Q: How does a small helical protein hold on to a surface where charged side chains surround small nonpolar patches? That is the problem this site on a carboxymuconolactone decarboxylase protein poses for a 90-residue minibinder.

Target: MKESTITKSPCPPMSEEDWPTEITDMKAGFAGGLNVYRTMAHHPALLKAWAPLRQHIVIDNALGAVRSELVILRAAHRMGSPYEWAHHVSRARALGISDTRISAMRGSPEGEDGLIARAVDALFDASRLPLDVENEVSDAMGRQATFDLIATVGFYTILGFILMTYDTPIDEAVEREFATRPI

Starting binder: MTPFERYFELLVEKAAEKALREYQGSGISDEKMNDKIPSYVLDALMQMPFDEIGITREQGQEYFVENYDDIAADVLALFKKLDAEAAAAQ

Backbone model:
């Protein structure tokens, strides 16, 4: 493929060499190695403000790693975000979640996965959890996890808008994995 | 050292480094840190230089799934060692 035929984004992922000096300390952290954050780095103040929320959503949340990835997979499906789908397929696989279970998040999975899918859908469809769904999520996972489900959907919706606005490419290693074993 | 041994070592180091960035000197319990380790290791794995190590991302994922308990134990141990060393240097 010739590089000259590629549609140029106004905000391509920041290179290591062009990394903004005011966020130099973030280059070695979560932001420097992923194209989504290398895109957000075009606005350093936003990326700085994002960091504490990212710490909570990704690391310190009440959902835990498995439930969090399932929430994100459903949200990525609802947004039609190829970047988020591919990256979070890769993360879910690393957690030992089967390709069958991952693929089911695009449909109507059963059990708790189905509850997660219905909750995410309600946020997209109605901008709220209906009280019966809220009660069901809170009974299964705790109310702090219900807040984190909502926050995770919002967090990845913002990232999805950025990714699709700027045509942020899927990170190369993830793209190669996805091409080898697509789902 | 085999590529998988280099991968294991680098994964543990990167995950522990990420944890130290946030929790150095915090007094966090082993139990609470263990709750976060899967997410720190996932972050490290997503940024791993697989080409330079000489394994595929798929091989790394399979190795991680099969060896998670050892990886997680070593991440916790390395975090605690480095946290204690930083406190002693005070």
């Amino acid at each position: 493929m010739k590089e000259s035929t590629i549609t140029k984004s106004p905000c391509p992922p920041m290179s290591e060499e062009d990394w903004p000096t005011e966020i130099t300390d973030m280059k070695a952290g979560f932001a420097g190695g992923l194209n989504v954050y290398r895109t957000m780095a075009h606005h350093p103040a936003l990326l700085k403000a994002w960091a504490p929320l990212r710490q909570h959503i990704v690391i310190d949340n009440a959902l835990g790693a498995v439930r969090s990835e399932l929430v994100i997979l459903r949200a990525a499906h609802r947004m039609g975000s190829p970047y988020e789908w591919a990256h979070h397929v890769s993360r879910a696989r690393a957690l030992g979640i089967s390709d069958t279970r991952i693929s089911a998040m695009r449909g109507s999975p059963e059990g708790e996965d189905g509850l997660i899918a219905r909750a995410v859908d309600a946020l997209f469809d109605a901008s709220r959890l209906p009280l019966d769904v809220e009660n069901e999520v809170s009974d299964a996972m705790g109310r702090q996890a219900t807040f984190d489900l909502i926050a995770t959907v919002g967090f990845y919706t913002i990232l999805g808008f950025i990714l699709m606005t700027y045509d942020t490419p899927i990170d190369e290693a993830v793209e190669r994995e996805f091409a080898t074993r697509p789902i | 050292m085999t590529p998988f041994e280099r991968y294991f070592e680098l994964l543990v180091e990167k995950a522990a480094e990420k944890a130290l960035r946030e929790y150095q000197g915090s007094g966090i319990s082993d139990e609470k840190m263990n709750d976060k380790i899967p997410s720190y290791v996932l972050d490290a794995l997503m940024q791993m230089p697989f080409d330079e190590i000489g394994i595929t991302r798929e091989q790394g994922q399979e190795y991680f799934v099969e060896n998670y308990d050892d990886i997680a134990a070593d991440v916790l141990a390395l975090f605690k060692k480095l946290d204690a060393e930083a406190a002693a240097a005070q």

A: It has to cover the patches while accommodating the charges. Every structure and binding outcome here is computed, not measured. Each step makes one change to the best binder so far, called the reference.

Q: Binder R57, in helix 3, lies against target A173 and forms a salt bridge with E177. Does R57->I improve affinity?

A: No, predicted affinity drops, and the start remains the reference. The binder adopts a different pose, with I57 against target R106. The salt bridge may help position this version of the binder.

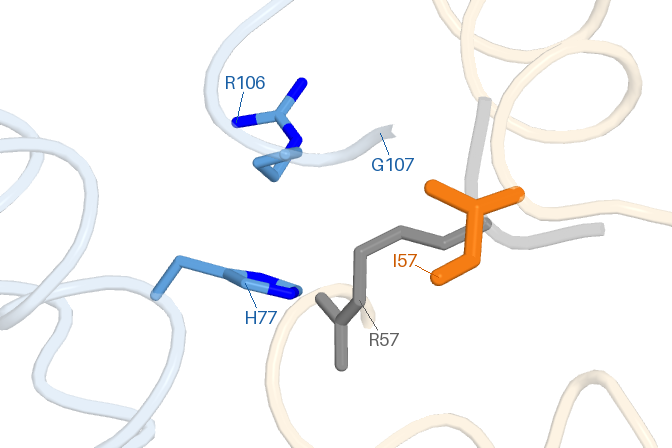
R57->I near target H77, R106 and G107, with the old binder laid onto the new pose (old side chain gray, new orange, target residues blue). Dashes in these pictures mark polar contacts in a single prediction; only those that persist from model to model count as bonds in the text.

Q: True or false: with R57->M, replacing that same partner of target E177, the binder falls short of the reference.

A: True, it is predicted to bind less well. No reliable placement emerges, so its contacts are unknown. Methionine, like isoleucine, cannot supply the charge pair.

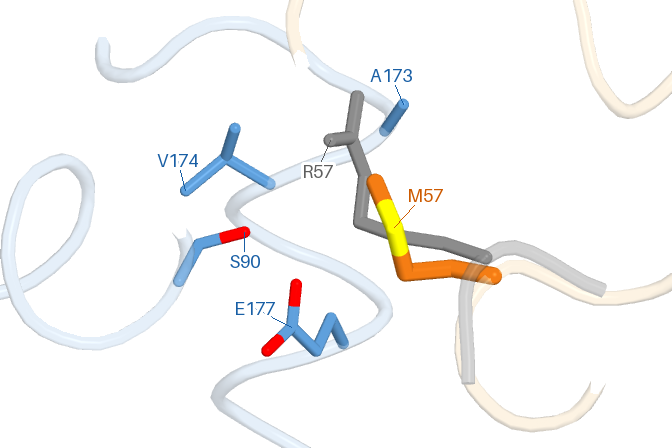
R57->M laid onto the earlier design's pose, near target S90, A173, V174 and E177.

Q: Next door, binder E58 forms a salt bridge with target R181. Does E58->R give the target a stronger partner?

A: No, a far weaker one in the prediction, with no dependable pose. The reversal would put two positive side chains together, probably turning attraction into repulsion.

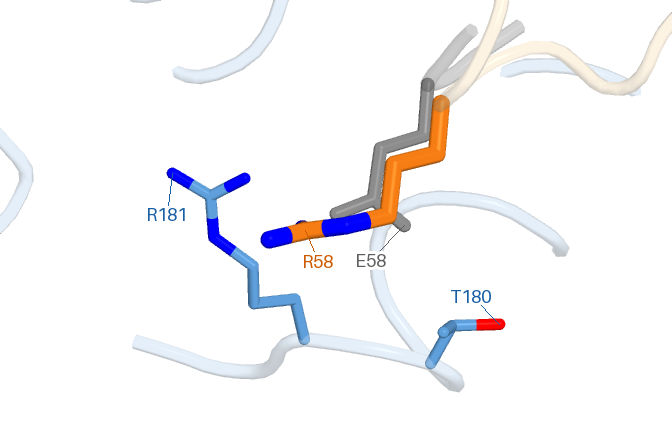
E58->R laid onto the earlier design's pose, near target T180 and R181.

Q: Binder M46, in helix 2, nestles against target H87, S90 and R91. Would M46->T outcompete the reference?

A: No, it is expected to lose badly, and where it would sit is uncertain. Short, branched threonine probably cannot fill the space that methionine reaches, and it is less suited to a helix.

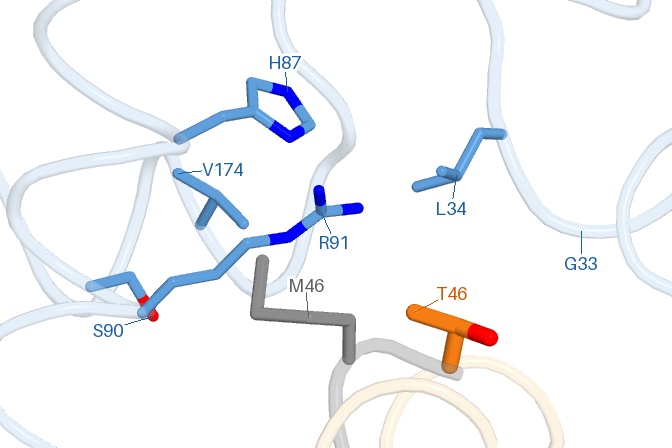
M46->T with target G33, L34, H87, S90, R91 and V174.

Q: Binder K18, in helix 1, only grazes target G29 and F30. Is K18->D a gain, a loss or neutral for binding?

A: A predicted gain, and it becomes the reference. D18 merely brushes target A28 and G29, but binder K14 gains a hydrogen bond to the target's A28 backbone, while binder Q47 loses one to the F30 backbone. Aspartate may help orient K14, one helical turn away.

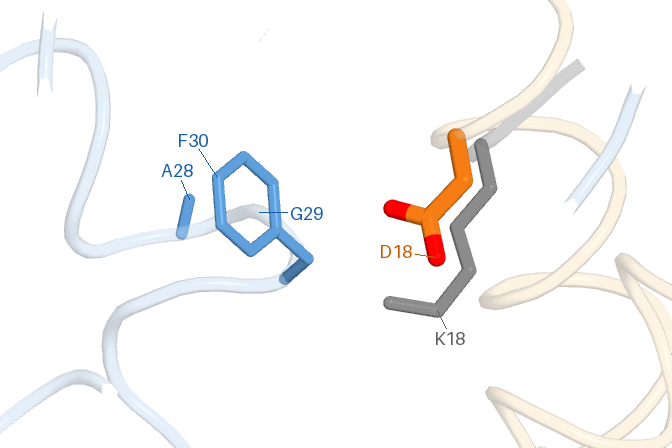
K18->D with target A28, G29 and F30.

Q: Further along that helix, binder E22 rests on target Q55. True or false: E22->Q strengthens binding.

A: False; modelled binding is essentially unchanged, so E22 stays. The similarly shaped glutamine also rests on target Q55, suggesting that this contact does not need a charge.

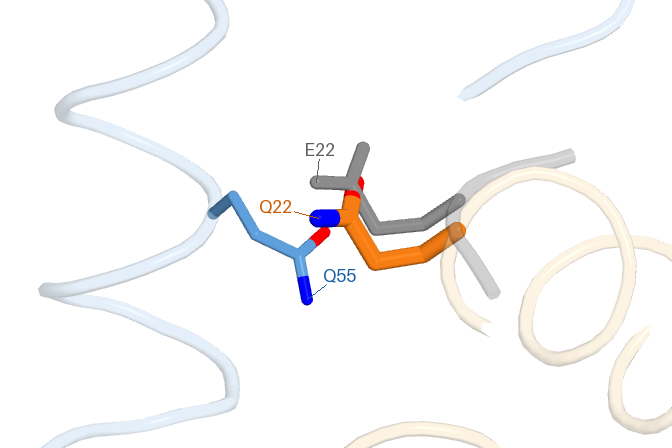
E22->Q with target Q55.

Q: In the current reference, binder R57 touches target A173 and V174 and pairs with E177. Does R57->I improve affinity here?

A: Yes, predicted affinity improves greatly, making this the reference. I57 lies against target A173 and E177, binder E58 now meets E177, and binder Q47 reaches target L34. A compact nonpolar group plausibly suits the alanine and the carbon stem of the glutamate. The same change hurts without binder D18, a dependence the contacts do not explain.

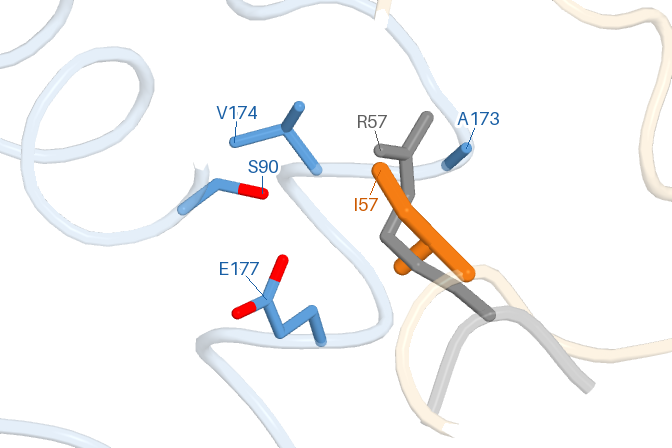
R57->I with target S90, A173, V174 and E177.

Q: True or false: with I57->M, at that contact with target A173 and E177, the binder no longer matches the reference.

A: False; it is predicted to bind about as well, and I57 stays. M57 keeps both contacts and adds target V174. Binder F50 reaches target A173 and binder E58 shifts from E177 to a salt bridge with R181, but binder Q61 loses a hydrogen bond to target S90. Either nonpolar side chain seems adequate now.

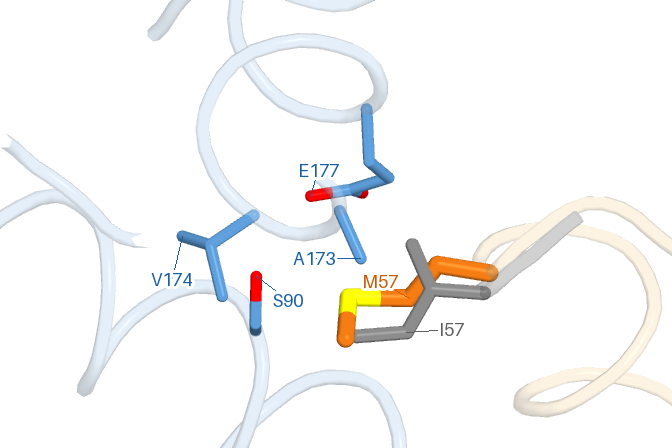
I57->M with target S90, A173, V174 and E177.

Q: Does I57->H, beside the same target A173 and E177, make a stronger partner than the reference?

A: No, a weaker one by prediction. H57 touches target A173 and V174 and hydrogen-bonds to E177. Binder V65 gains contact with target A94, while binder Q47 leaves L34. The new bond may not repay the cost of partly burying a polar ring.

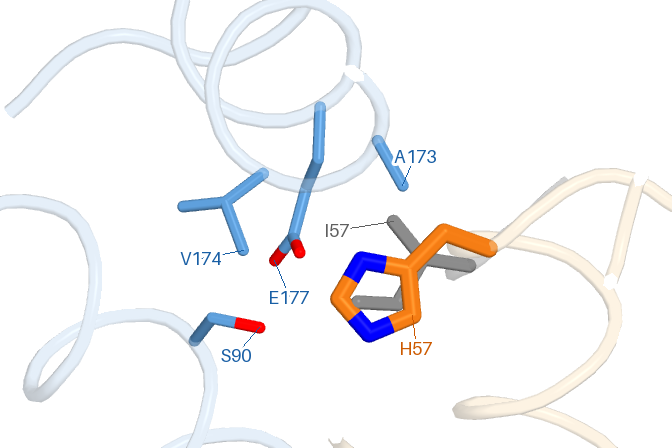
I57->H with target S90, A173, V174 and E177.

Q: Binder F64, in helix 3, leans on target A94. Would F64->I outcompete the reference?

A: Yes, the prediction suggests it would, and it becomes the reference. I64 hardly reaches A94, but binder L42, F50 and Q61 gain contacts with target A94, A173 and R93, respectively. Binder L45 and Q47 lose theirs with target A94 and L34. Removing the bulky ring may let the neighboring surface settle closer.

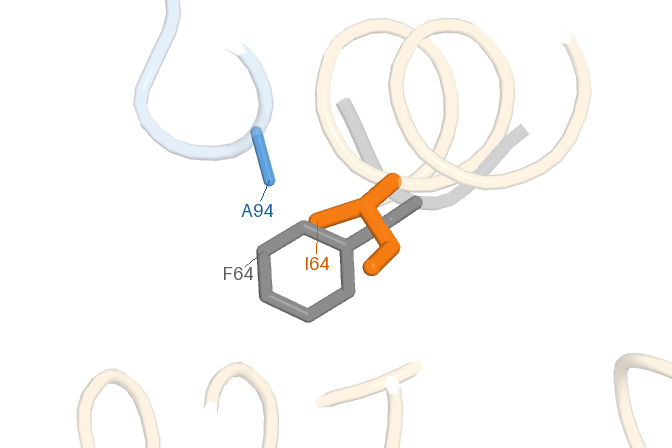
F64->I with target A94.

Q: Binder L42, in helix 2, now sits against target R91, A94 and L95. Label L42->D as gain, loss or neutral.

A: A large predicted loss. D42 still touches target L95 and forms a salt bridge with R91, but gives up A94 and lies near the negative E69. Binder M46 also loses target S90. Like-charge repulsion and burial of a carboxylate probably outweigh the new pairing.

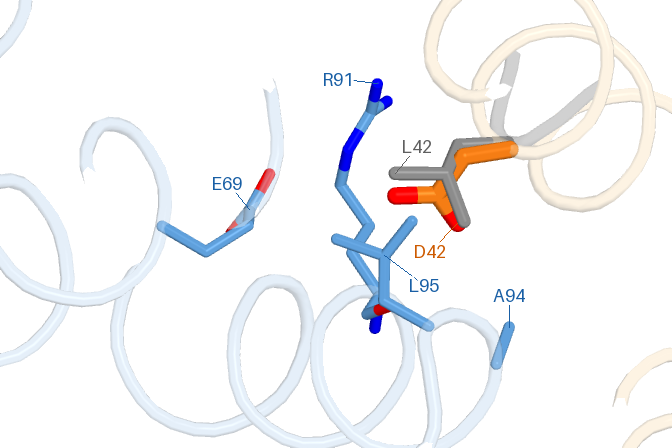
L42->D with target E69, R91, A94 and L95.

Q: Binder R21, in helix 1, skims target A28 and G29. True or false: R21->N strengthens binding.

A: False; computed binding is about the same, and R21 stays. Asparagine makes no consistent contact with the target, so this edge position probably contributes little.

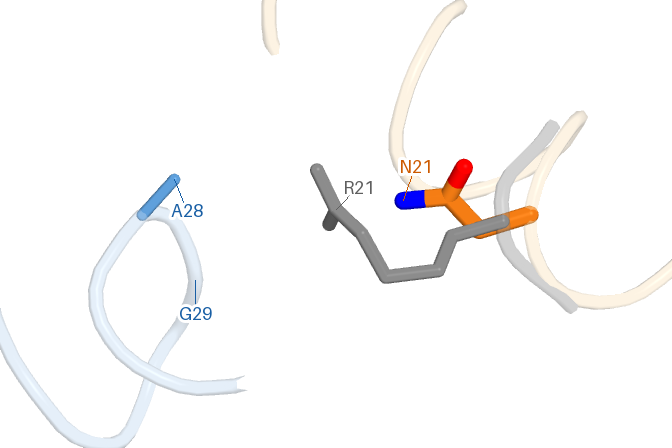
R21->N with target A28 and G29.

Q: Binder D43, in helix 2, forms salt bridges with target R54 and R91. Does D43->W improve affinity?

A: No, modelled affinity drops. Tryptophan spreads across target F30, L34, Y37 and R54, but the salt bridges vanish and binder M46 loses target S90. The added nonpolar contact apparently cannot replace a negative charge between the arginines.

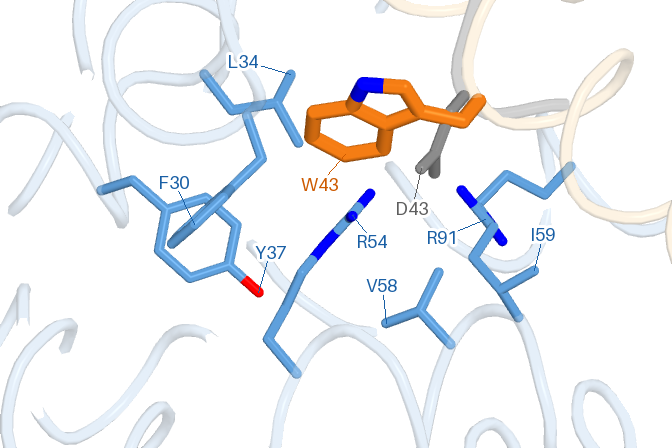
D43->W with target F30, L34, Y37, R54, V58, I59 and R91.

Q: Binder K14, in helix 1, hydrogen-bonds to the backbone of target A28. True or false: K14->Q binds less well than the reference.

A: False; it is expected to bind about equally, and K14 stays. Q14 only brushes target A28, and binder Q47 loses target G33. The hydrogen bond looks dispensable, so it is unlikely to be the whole explanation for the benefit of K18->D.

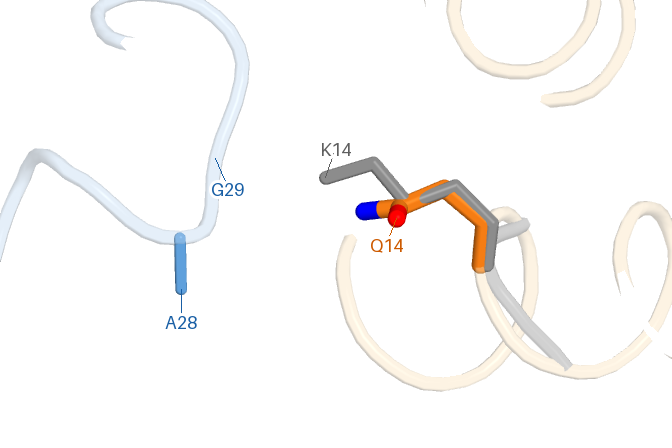
K14->Q with target A28 and G29.

Q: Binder D51, in a loop, pairs with target R176 but lies near the like-charged E172. Does D51->I give the target a stronger partner?

A: No, the prediction is a weaker one. I51 touches both residues, and binder Q47 gains target F30 and L34, but binder I57 loses target A173. Giving up the salt bridge probably costs more than relieving the repulsion saves.

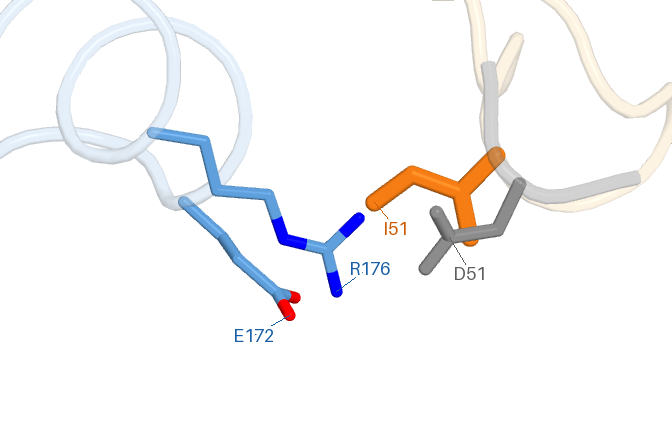
D51->I with target E172 and R176.

Q: Which design is best overall?

A: The one carrying K18->D, R57->I and F64->I. It is predicted to bind far better than the start, with a confidently modelled interface.

Its sequence: MTPFERYFELLVEKAAEDALREYQGSGISDEKMNDKIPSYVLDALMQMPFDEIGITIEQGQEYIVENYDDIAADVLALFKKLDAEAAAAQ

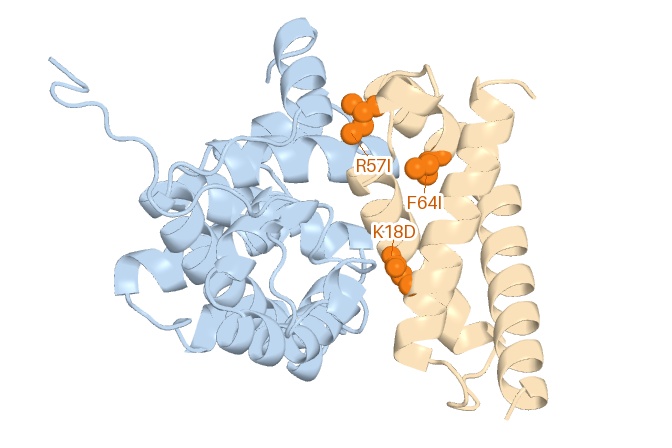
The whole final complex, target pale blue and binder pale orange, with side chains that differ from the start as orange spheres.

Q: What does this target want from a binder?

A: The predictions favor a helix 2 with nonpolar L42 and M46 against the target stretch from H87 to L95, and acidic D43 between target R54 and R91. Binder Y23, K36, S39, Y40 and Q61 add polar contacts, though no step tests them. Acidic D51 is favored opposite target R176.

On the binder's flanking helices, they favor aspartate over lysine at 18, isoleucine over phenylalanine at 64, and isoleucine or methionine at 57 once D18 is present. Positions 14, 21 and 22 tolerate neutral amides.

They disfavor a negative charge at binder position 42, a short polar side chain at 46, histidine at 57, a positive charge at 58, and trading the salt bridges at 43 or 51 for nonpolar bulk.